The target is a bacterial DUF4911 domain-containing protein, possibly a single domain of it: MPVVYIKLKKPSETVSLQSILGTYCHTAWIRSEDPDRGIIKLITTEDTLNETLEILKNLKNEIEFDELTPTAHPQQAE

The starting binder is a nanobody, numbered sequentially along its chain: QVQLQESGGGLVQAGGSLRLSCAASGSNLRHAVMGWYRQAPGKQREFVAISHEGDTYYAGSVKGRFTISRDNAKNTVYLQMNSLEPEDTAVYYCNVNLRYMEYWGQGTQVTVSA

Predicted starting complex, target first:
Amino acid sequence: MPVVYIKLKKPSETVSLQSILGTYCHTAWIRSEDPDRGIIKLITTEDTLNETLEILKNLKNEIEFDELTPTAHPQQAE
Amino acid sequence: QVQLQESGGGLVQAGGSLRLSCAASGSNLRHAVMGWYRQAPGKQREFVAISHEGDTYYAGSVKGRFTISRDNAKNTVYLQMNSLEPEDTAVYYCNVNLRYMEYWGQGTQVTVSA
Repeated sequence: MPVVYIKLKKPSETVSLQSILGTYCHTAWIRSEDPDRGIIKLITTEDTLNETLEILKNLKNEIEFDELTPTAHPQQAE
Repeated sequence: QVQLQESGGGLVQAGGSLRLSCAASGSNLRHAVMGWYRQAPGKQREFVAISHEGDTYYAGSVKGRFTISRDNAKNTVYLQMNSLEPEDTAVYYCNVNLRYMEYWGQGTQVTVSA
């Protein structure tokens, strides 16, 4: 099952994040793995991964976090 | 496509230490999330520790007693477990997350006797 790890810039916003995701993301299971460091694990399915990522993208307007696991990226950036 | 091989489990008395190793192969894992979960009999699998880009994160129940580390040259992640308690008895699973995919090892049994 696909998994997305994120890290909140403000660990105190964990409850707010869970509440917002519970409203908009019905297809991922959310776990707070290291709440003091703001680590959140989202467990998705292959069919719901892209929807989950879009919700996270829009959520960045409201809550500061970094995504740990993918890299849409890094070789292009570096 | 990622293969994981765990080692280092065993029987130890309470207060003792063990070091688990997980050798990984099959992809470049420099940017992967790597870590450990555990499952005690009759319980759900639970988070223990992960490492990503030099940062480390722990479950509250193991903070201060367990240390995760990794050797990128060997594609290996370690779990140093100190001050072990009977409640730490479980099968410990290596876990890698790369490009949203999770990979799991076969598990290694850790038994802590009173």

Nothing here was measured: every structure and every effect on binding is a model's prediction.

## Trial 1: Position 58

Tyr58→Ile, in the binder's CDR2, is predicted to diminish binding. The tyrosine's backbone hydrogen-bonds to target Asp34, whereas isoleucine only grazes it. Binder Tyr57 and Lys63 also lose their contacts with Asp34, so a branched side chain may unsettle this whole stretch. The starting design remains the current lead.

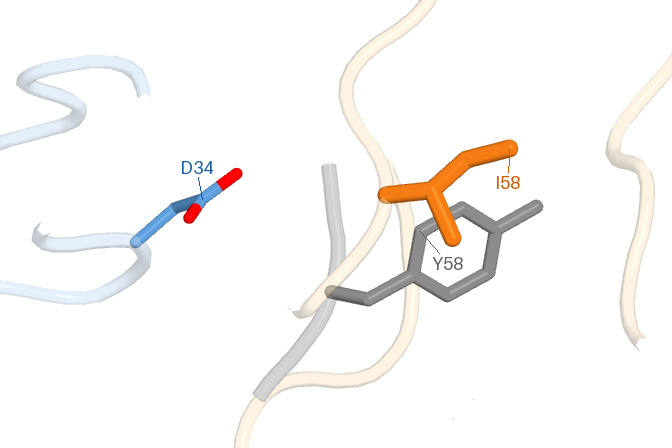
Tyr58→Ile beside target Asp34, with the old side chain gray, the new one orange and target residues blue. In every panel, a dashed line is a polar contact in that particular model; only those that persist from model to model count as bonds in the text.

## Trial 2: Position 57

Tyr57→Phe leaves predicted binding about the same and is not kept. Both CDR2 rings lie against target Lys7, Asp34, Arg37 and Ile39. Phenylalanine is tyrosine without the hydroxyl, so that group appears dispensable here.

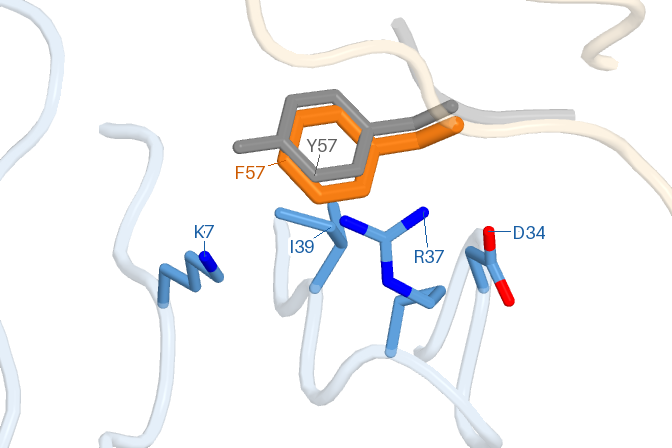
Tyr57→Phe with target Lys7, Asp34, Arg37 and Ile39.

## Trial 3: Position 98

Leu98→His, in CDR3, makes little difference to predicted binding. Neither side chain keeps steady contact with the target, which may explain the tolerance. A few new contacts elsewhere bring no clear benefit, and leucine stays.

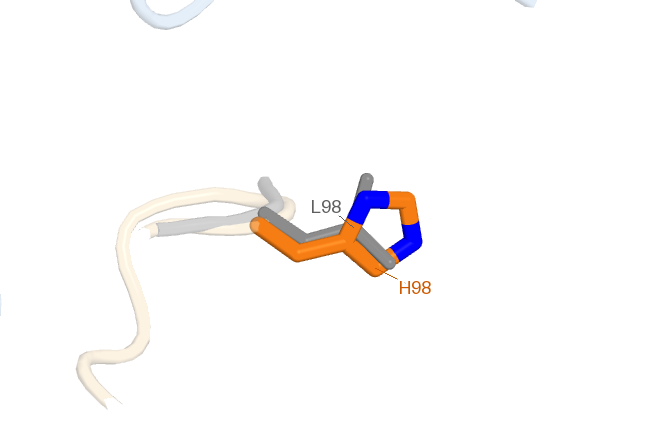
Leu98→His, with no target residue close enough to draw.

## Trial 4: Positions 50 and 97

With Ile50→Leu/Asn97→Gly, predicted binding holds roughly steady. In CDR2, leucine loosens the contact with target Tyr5. In CDR3, glycine gives up asparagine's hydrogen bond to the target Val3 backbone and its packing against Tyr5 and Thr69. A new hydrogen bond from binder Tyr57 to target Lys7 may partly compensate. Neither change is kept.

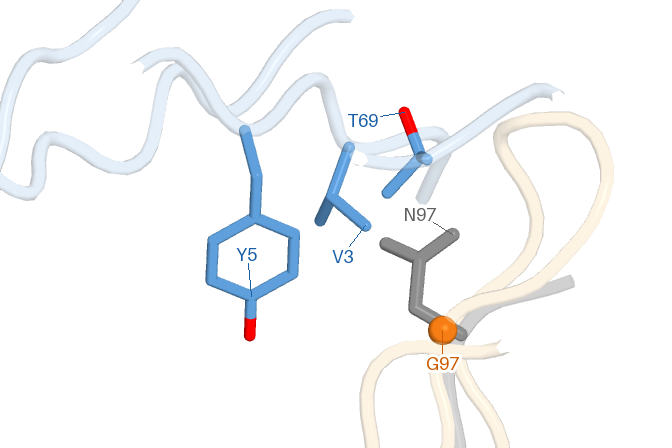
Asn97→Gly with target Val3, Tyr5 and Thr69.

## Trial 5: Positions 31 and 57

His31→Tyr/Tyr57→Leu is predicted to diminish binding sharply, and the model cannot place the variant reliably. In the current lead, CDR1's His31 only brushes target Leu68, while Tyr57 rests against Lys7, Asp34, Arg37 and Ile39. Losing that broad ring is a plausible cause, though the larger residue at 31 could also be responsible.

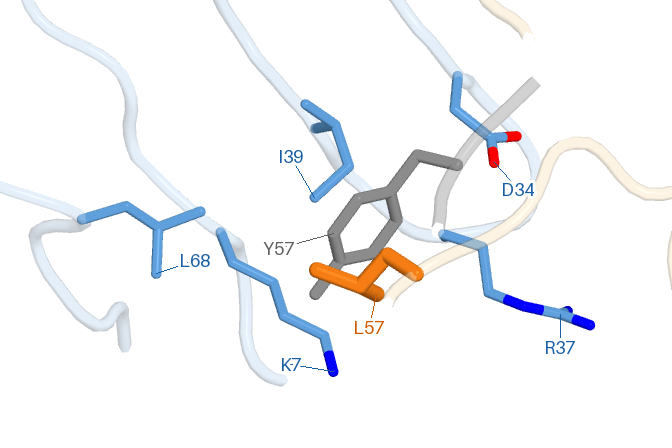
Tyr57→Leu with target Lys7, Asp34, Arg37, Ile39 and Leu68.

## Trial 6: Position 99

Predicted binding hardly moves with Arg99→Asn. This CDR3 arginine has no steady target partner, and asparagine only skims target Pro70, Thr71 and Ala72. The positive charge seems to contribute little, and the current lead stands.

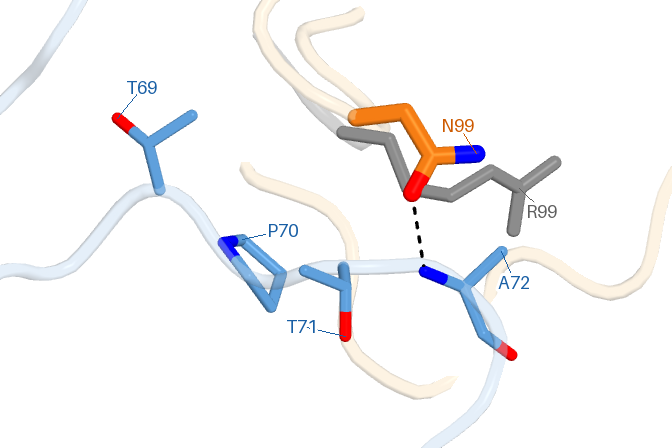
Arg99→Asn near target Thr69, Pro70, Thr71 and Ala72.

## Trial 7: Position 33

Val33→Ile, in CDR1, is predicted to boost binding and becomes the current lead. Valine sits against target Tyr5 and Thr69; isoleucine, one carbon larger, keeps Tyr5 and trades Thr69 for Leu68 and Pro70. Binder His31 now meets target Thr71 and Ala72, and binder His52 moves its hydrogen bond from the backbone of Leu68 to that of Thr69. The extra nonpolar bulk probably helps seat this target loop against the nanobody.

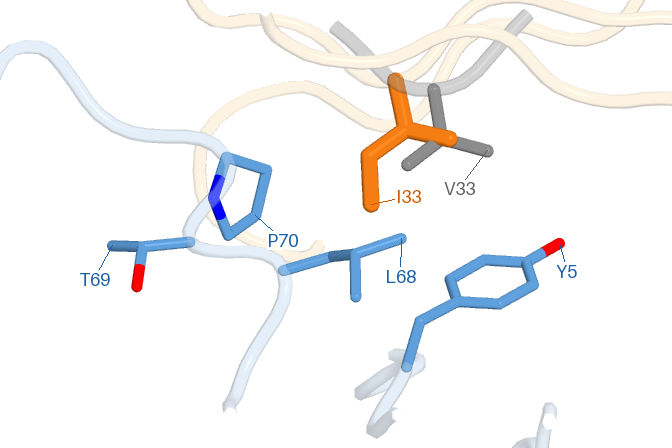
Val33→Ile with target Tyr5, Leu68, Thr69 and Pro70.

## Trial 8: Positions 50 and 59

A large drop in predicted binding follows Ile50→Asp/Ala59→Pro, and no dependable complex emerges. Binder Ile50 had rested on target Tyr5, while Ala59 lay at the edge of target Glu33. Burying a charge is costly, and proline could distort the CDR2 backbone, but this pair cannot separate the two explanations.

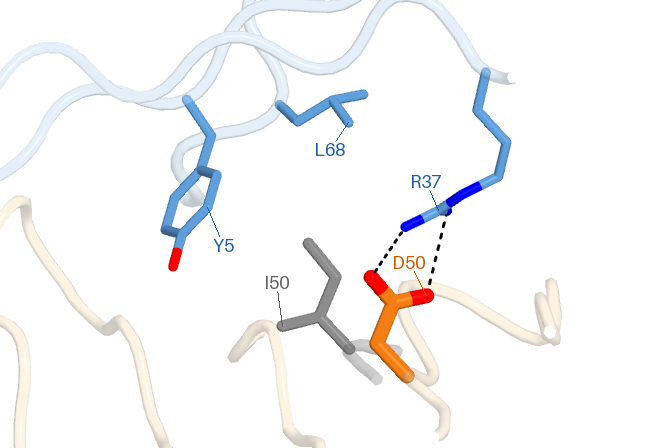
Ile50→Asp with target Tyr5, Arg37 and Leu68.

## Trial 9: Positions 98 and 100

Leu98→Ile/Tyr100→Ile is predicted to diminish binding greatly. In CDR3, Tyr100 lies against target Val4, Leu49, Leu53, Glu67, Pro70 and Thr71, and hydrogen-bonds to Glu67. Isoleucine keeps the backbone hydrogen bond with target Val3 but otherwise reaches only Pro2 and Leu49. Position 98 loses its faint touch on Pro70, and CDR1 lets go of target Pro70 through Ala72. The missing ring looks costly, although either change may contribute.

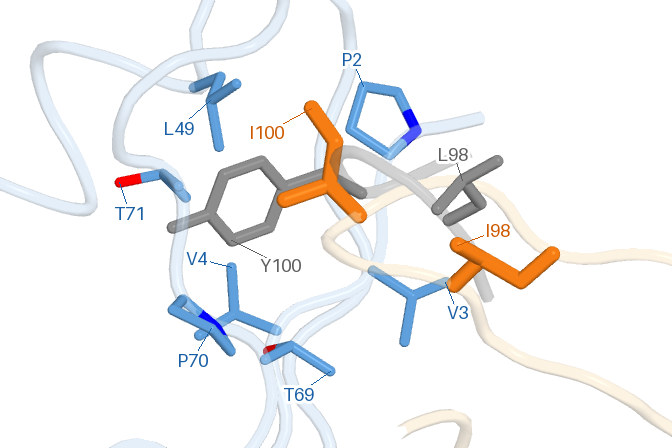
Leu98→Ile/Tyr100→Ile with target Pro2, Val3, Val4, Leu49 and Thr69 through Thr71.

## Trial 10: Positions 33 and 59

Ile33→Leu/Ala59→Leu is also predicted to diminish binding steeply, leaving no trustworthy arrangement to inspect. Leucine branches farther from the backbone than isoleucine and may fit poorly among target Tyr5, Leu68 and Pro70. Alternatively, the bulkier residue at 59 may crowd the region near target Glu33.

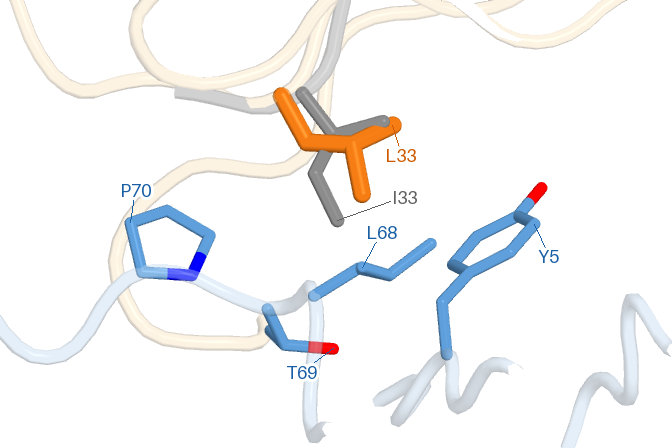
Ile33→Leu with target Tyr5, Leu68, Thr69 and Pro70.

## Trial 11: Positions 57 and 97

For Tyr57→Arg/Asn97→Leu, the model predicts much weaker binding and cannot settle on a placement. In the current lead, Tyr57 contacts target Lys7, Ile39 and Leu68, and Asn97 hydrogen-bonds to the target Val3 backbone. Arginine might be repelled by Lys7, and leucine's side chain cannot hydrogen-bond. Since glycine was tolerated at 97 in trial 4, losing that bond alone is an unlikely explanation.

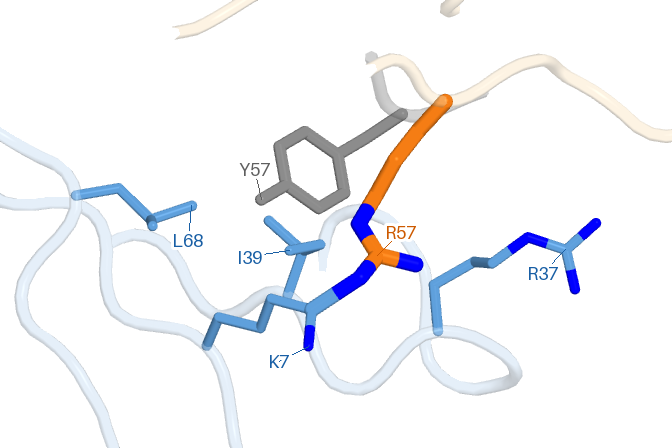
Tyr57→Arg with target Lys7, Arg37, Ile39 and Leu68.

## Trial 12: Position 98

On its own, Leu98→Ile is predicted to diminish binding. Both residues just brush target Pro70, and the only loss is between binder His31 and target Ala72, so the contacts explain little. Branching next to the backbone may alter CDR3's shape. The drop is smaller than in trial 9, suggesting that Tyr100→Ile added to the damage there.

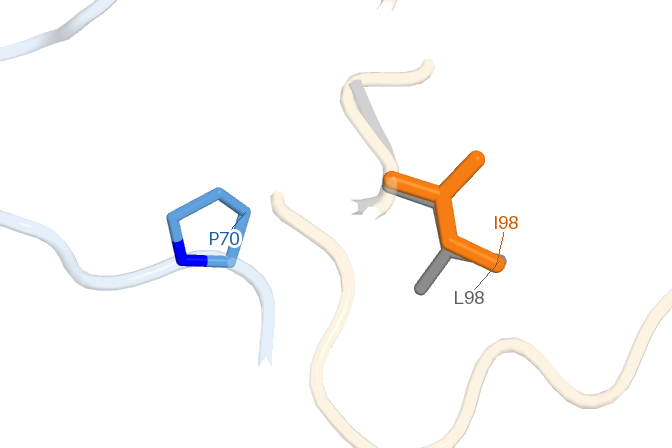
Leu98→Ile beside target Pro70.

## Trial 13: Positions 97 and 98

Predicted binding falls a long way with Asn97→Phe/Leu98→Val. Phenylalanine presses against target Val3, Tyr5 and Lys41 but forfeits the hydrogen bond to Val3, while valine still grazes Pro70. Binder His31 and His52 lose interactions with the target's Thr69-to-Ala72 loop. The ring may wedge the partners apart, or valine may share isoleucine's apparent branching problem.

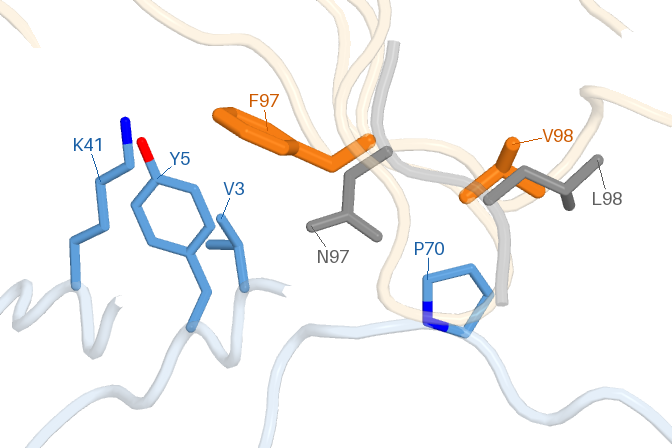
Asn97→Phe/Leu98→Val with target Val3, Tyr5, Lys41 and Pro70.

## Trial 14: Positions 58 and 98

Tyr58→Trp/Leu98→His is predicted to boost binding, and both changes enter the current lead. Tryptophan lightly touches target Asp34 and Arg37, where tyrosine by now only grazed Asp34; histidine, like leucine, just reaches Pro70. Such faint contacts do not explain the gain. Leu98→His was neutral in trial 3, which hints at tryptophan, but that test preceded Ile33, so the credit stays with the pair.

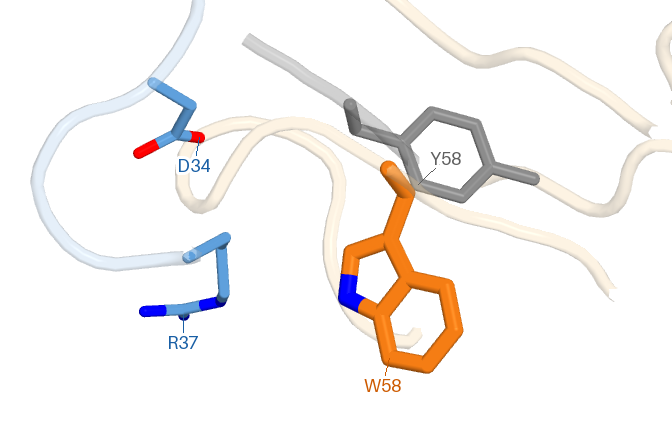
Tyr58→Trp with target Asp34 and Arg37.

## Trial 15: Position 100

Tyr100→Phe is predicted to diminish binding severely. The ring still meets target Val4, Leu49 and Leu53, and the backbone bond to Val3 survives. However, the hydrogen bond to Glu67 disappears, along with packing against Glu67 and Pro70, and binder His31 and His52 lose contacts with target Ala72 and Thr69. Only a hydroxyl has been removed, so it probably anchors the ring. The same deletion was harmless at position 57: a group's value depends on its partners.

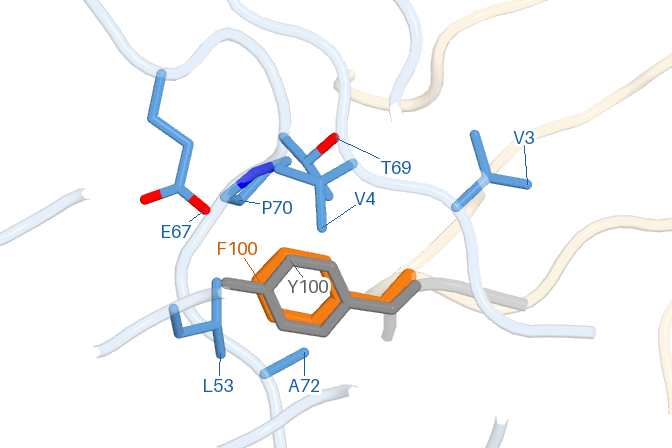
Tyr100→Phe with target Val3, Val4, Leu53, Glu67, Thr69, Pro70 and Ala72.

## Trial 16: Position 30

Arg30→Lys has no appreciable effect on predicted binding and is not kept. The CDR1 position retains its positive charge, and neither residue steadily engages the target, so there seems little to gain or lose.

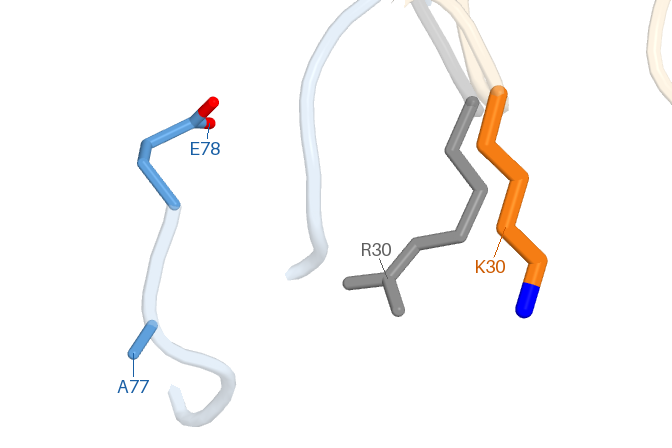
Arg30→Lys with target Ala77 and Glu78.

## Trial 17: Positions 100 and 102

Tyr100→Phe/Glu102→Arg is predicted to diminish binding heavily, and the variant's position on the target is uncertain. In the current lead, CDR3's Glu102 rests against target Val3 and forms a salt bridge with Lys41. Arginine would bring like charges together, but Tyr100→Phe is already very damaging alone, so the cost of the charge reversal is unknown.

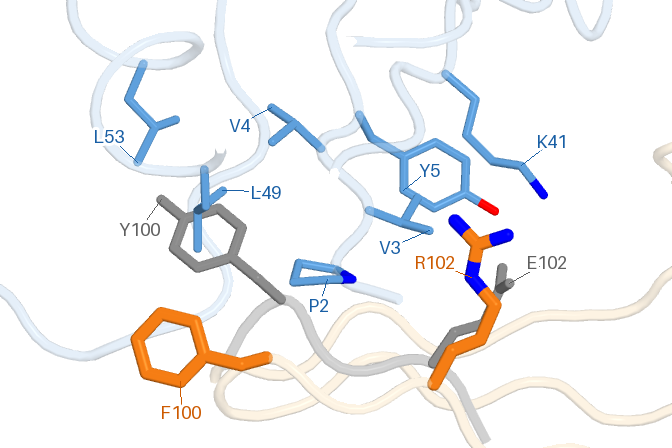
Tyr100→Phe/Glu102→Arg laid onto the earlier design's pose, with target Pro2 through Tyr5, Lys41, Leu49 and Leu53.

## Trial 18: Positions 58 and 98

Trp58→Tyr/His98→Asp brings a large predicted loss of binding. Tyrosine regains the backbone hydrogen bond to target Asp34, and aspartate stays at the fringe of Pro70. Yet binder His31 leaves target Thr71 and Ala72, and Ile33 leaves Pro70, undoing contacts gained in trial 7. The lead from that trial also carried Tyr58, so aspartate may be what disturbs them.

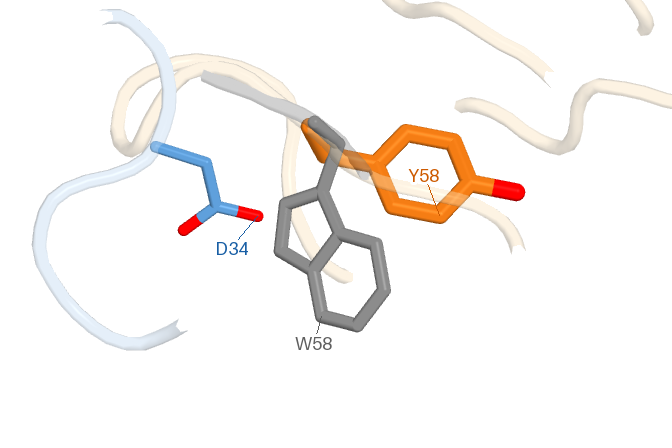
Trp58→Tyr beside target Asp34, with the old binder laid onto the new pose.

## Trial 19: Positions 98 and 100

His98→Arg/Tyr100→Leu is predicted to diminish binding drastically, with no credible bound arrangement. Leucine offers neither tyrosine's ring nor its hydroxyl for target Glu67, consistent with the other losses at position 100. Arginine replaces a residue that only skirts target Pro70, and its share is unresolved.

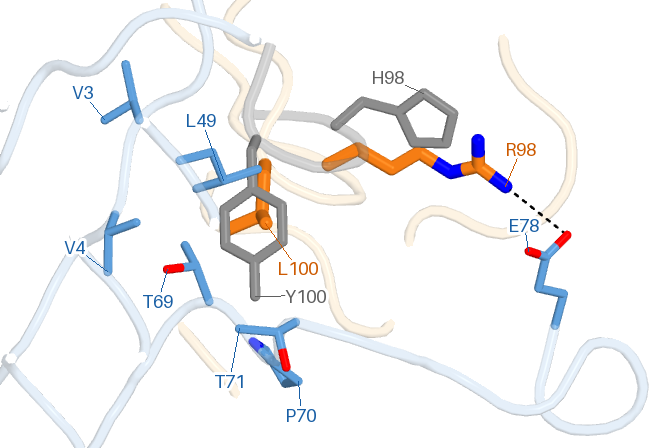
His98→Arg/Tyr100→Leu with target Val3, Val4, Leu49, Thr69 through Thr71 and Glu78.

## What the target wants

The best design comes from trial 14 and carries Val33→Ile/Tyr58→Trp/Leu98→His. It is predicted to bind much better than the start, although the modelled interface is only moderately certain.

Its sequence is: QVQLQESGGGLVQAGGSLRLSCAASGSNLRHAIMGWYRQAPGKQREFVAISHEGDTYWAGSVKGRFTISRDNAKNTVYLQMNSLEPEDTAVYYCNVNHRYMEYWGQGTQVTVSA

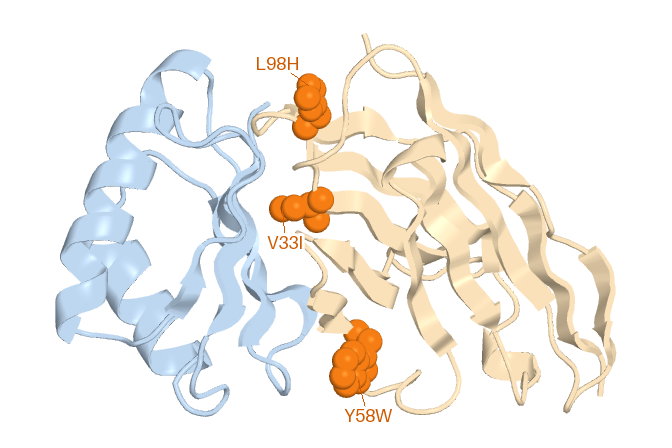
The final complex, with the target pale blue, the binder pale orange and side chains that differ from the start as orange spheres.

Above all, the predictions favor tyrosine at binder position 100, with its ring against target Val4, Leu49 and Leu53, its hydroxyl available to Glu67 and its backbone paired with Val3. They also favor isoleucine at 33, bridging target Tyr5, Leu68 and Pro70, while binder His31 and His52 hold the adjoining loop. An aromatic ring suits position 57, with or without a hydroxyl, and Trp58 and His98 are favored together.

The model retains further contacts whose individual value is untested. Binder Ile50 rests on target Tyr5, framework Tyr37 hydrogen-bonds to Tyr5 and Glu33, and framework Phe47 covers Glu33 and Asp34. Binder Asn97 bonds to the target Val3 backbone, and Glu102 pairs with Lys41. Positions 30 and 99 each tolerate the one substitution tried.

The predictions argue against replacing Tyr100, even with phenylalanine, and against isoleucine at 58 or 98. Evidence from paired changes is less decisive, but it discourages leucine at 33, aspartate at 50, nonaromatic residues at 57, larger or rigid residues at 59, bulky nonpolar residues at 97 and charged residues at 98.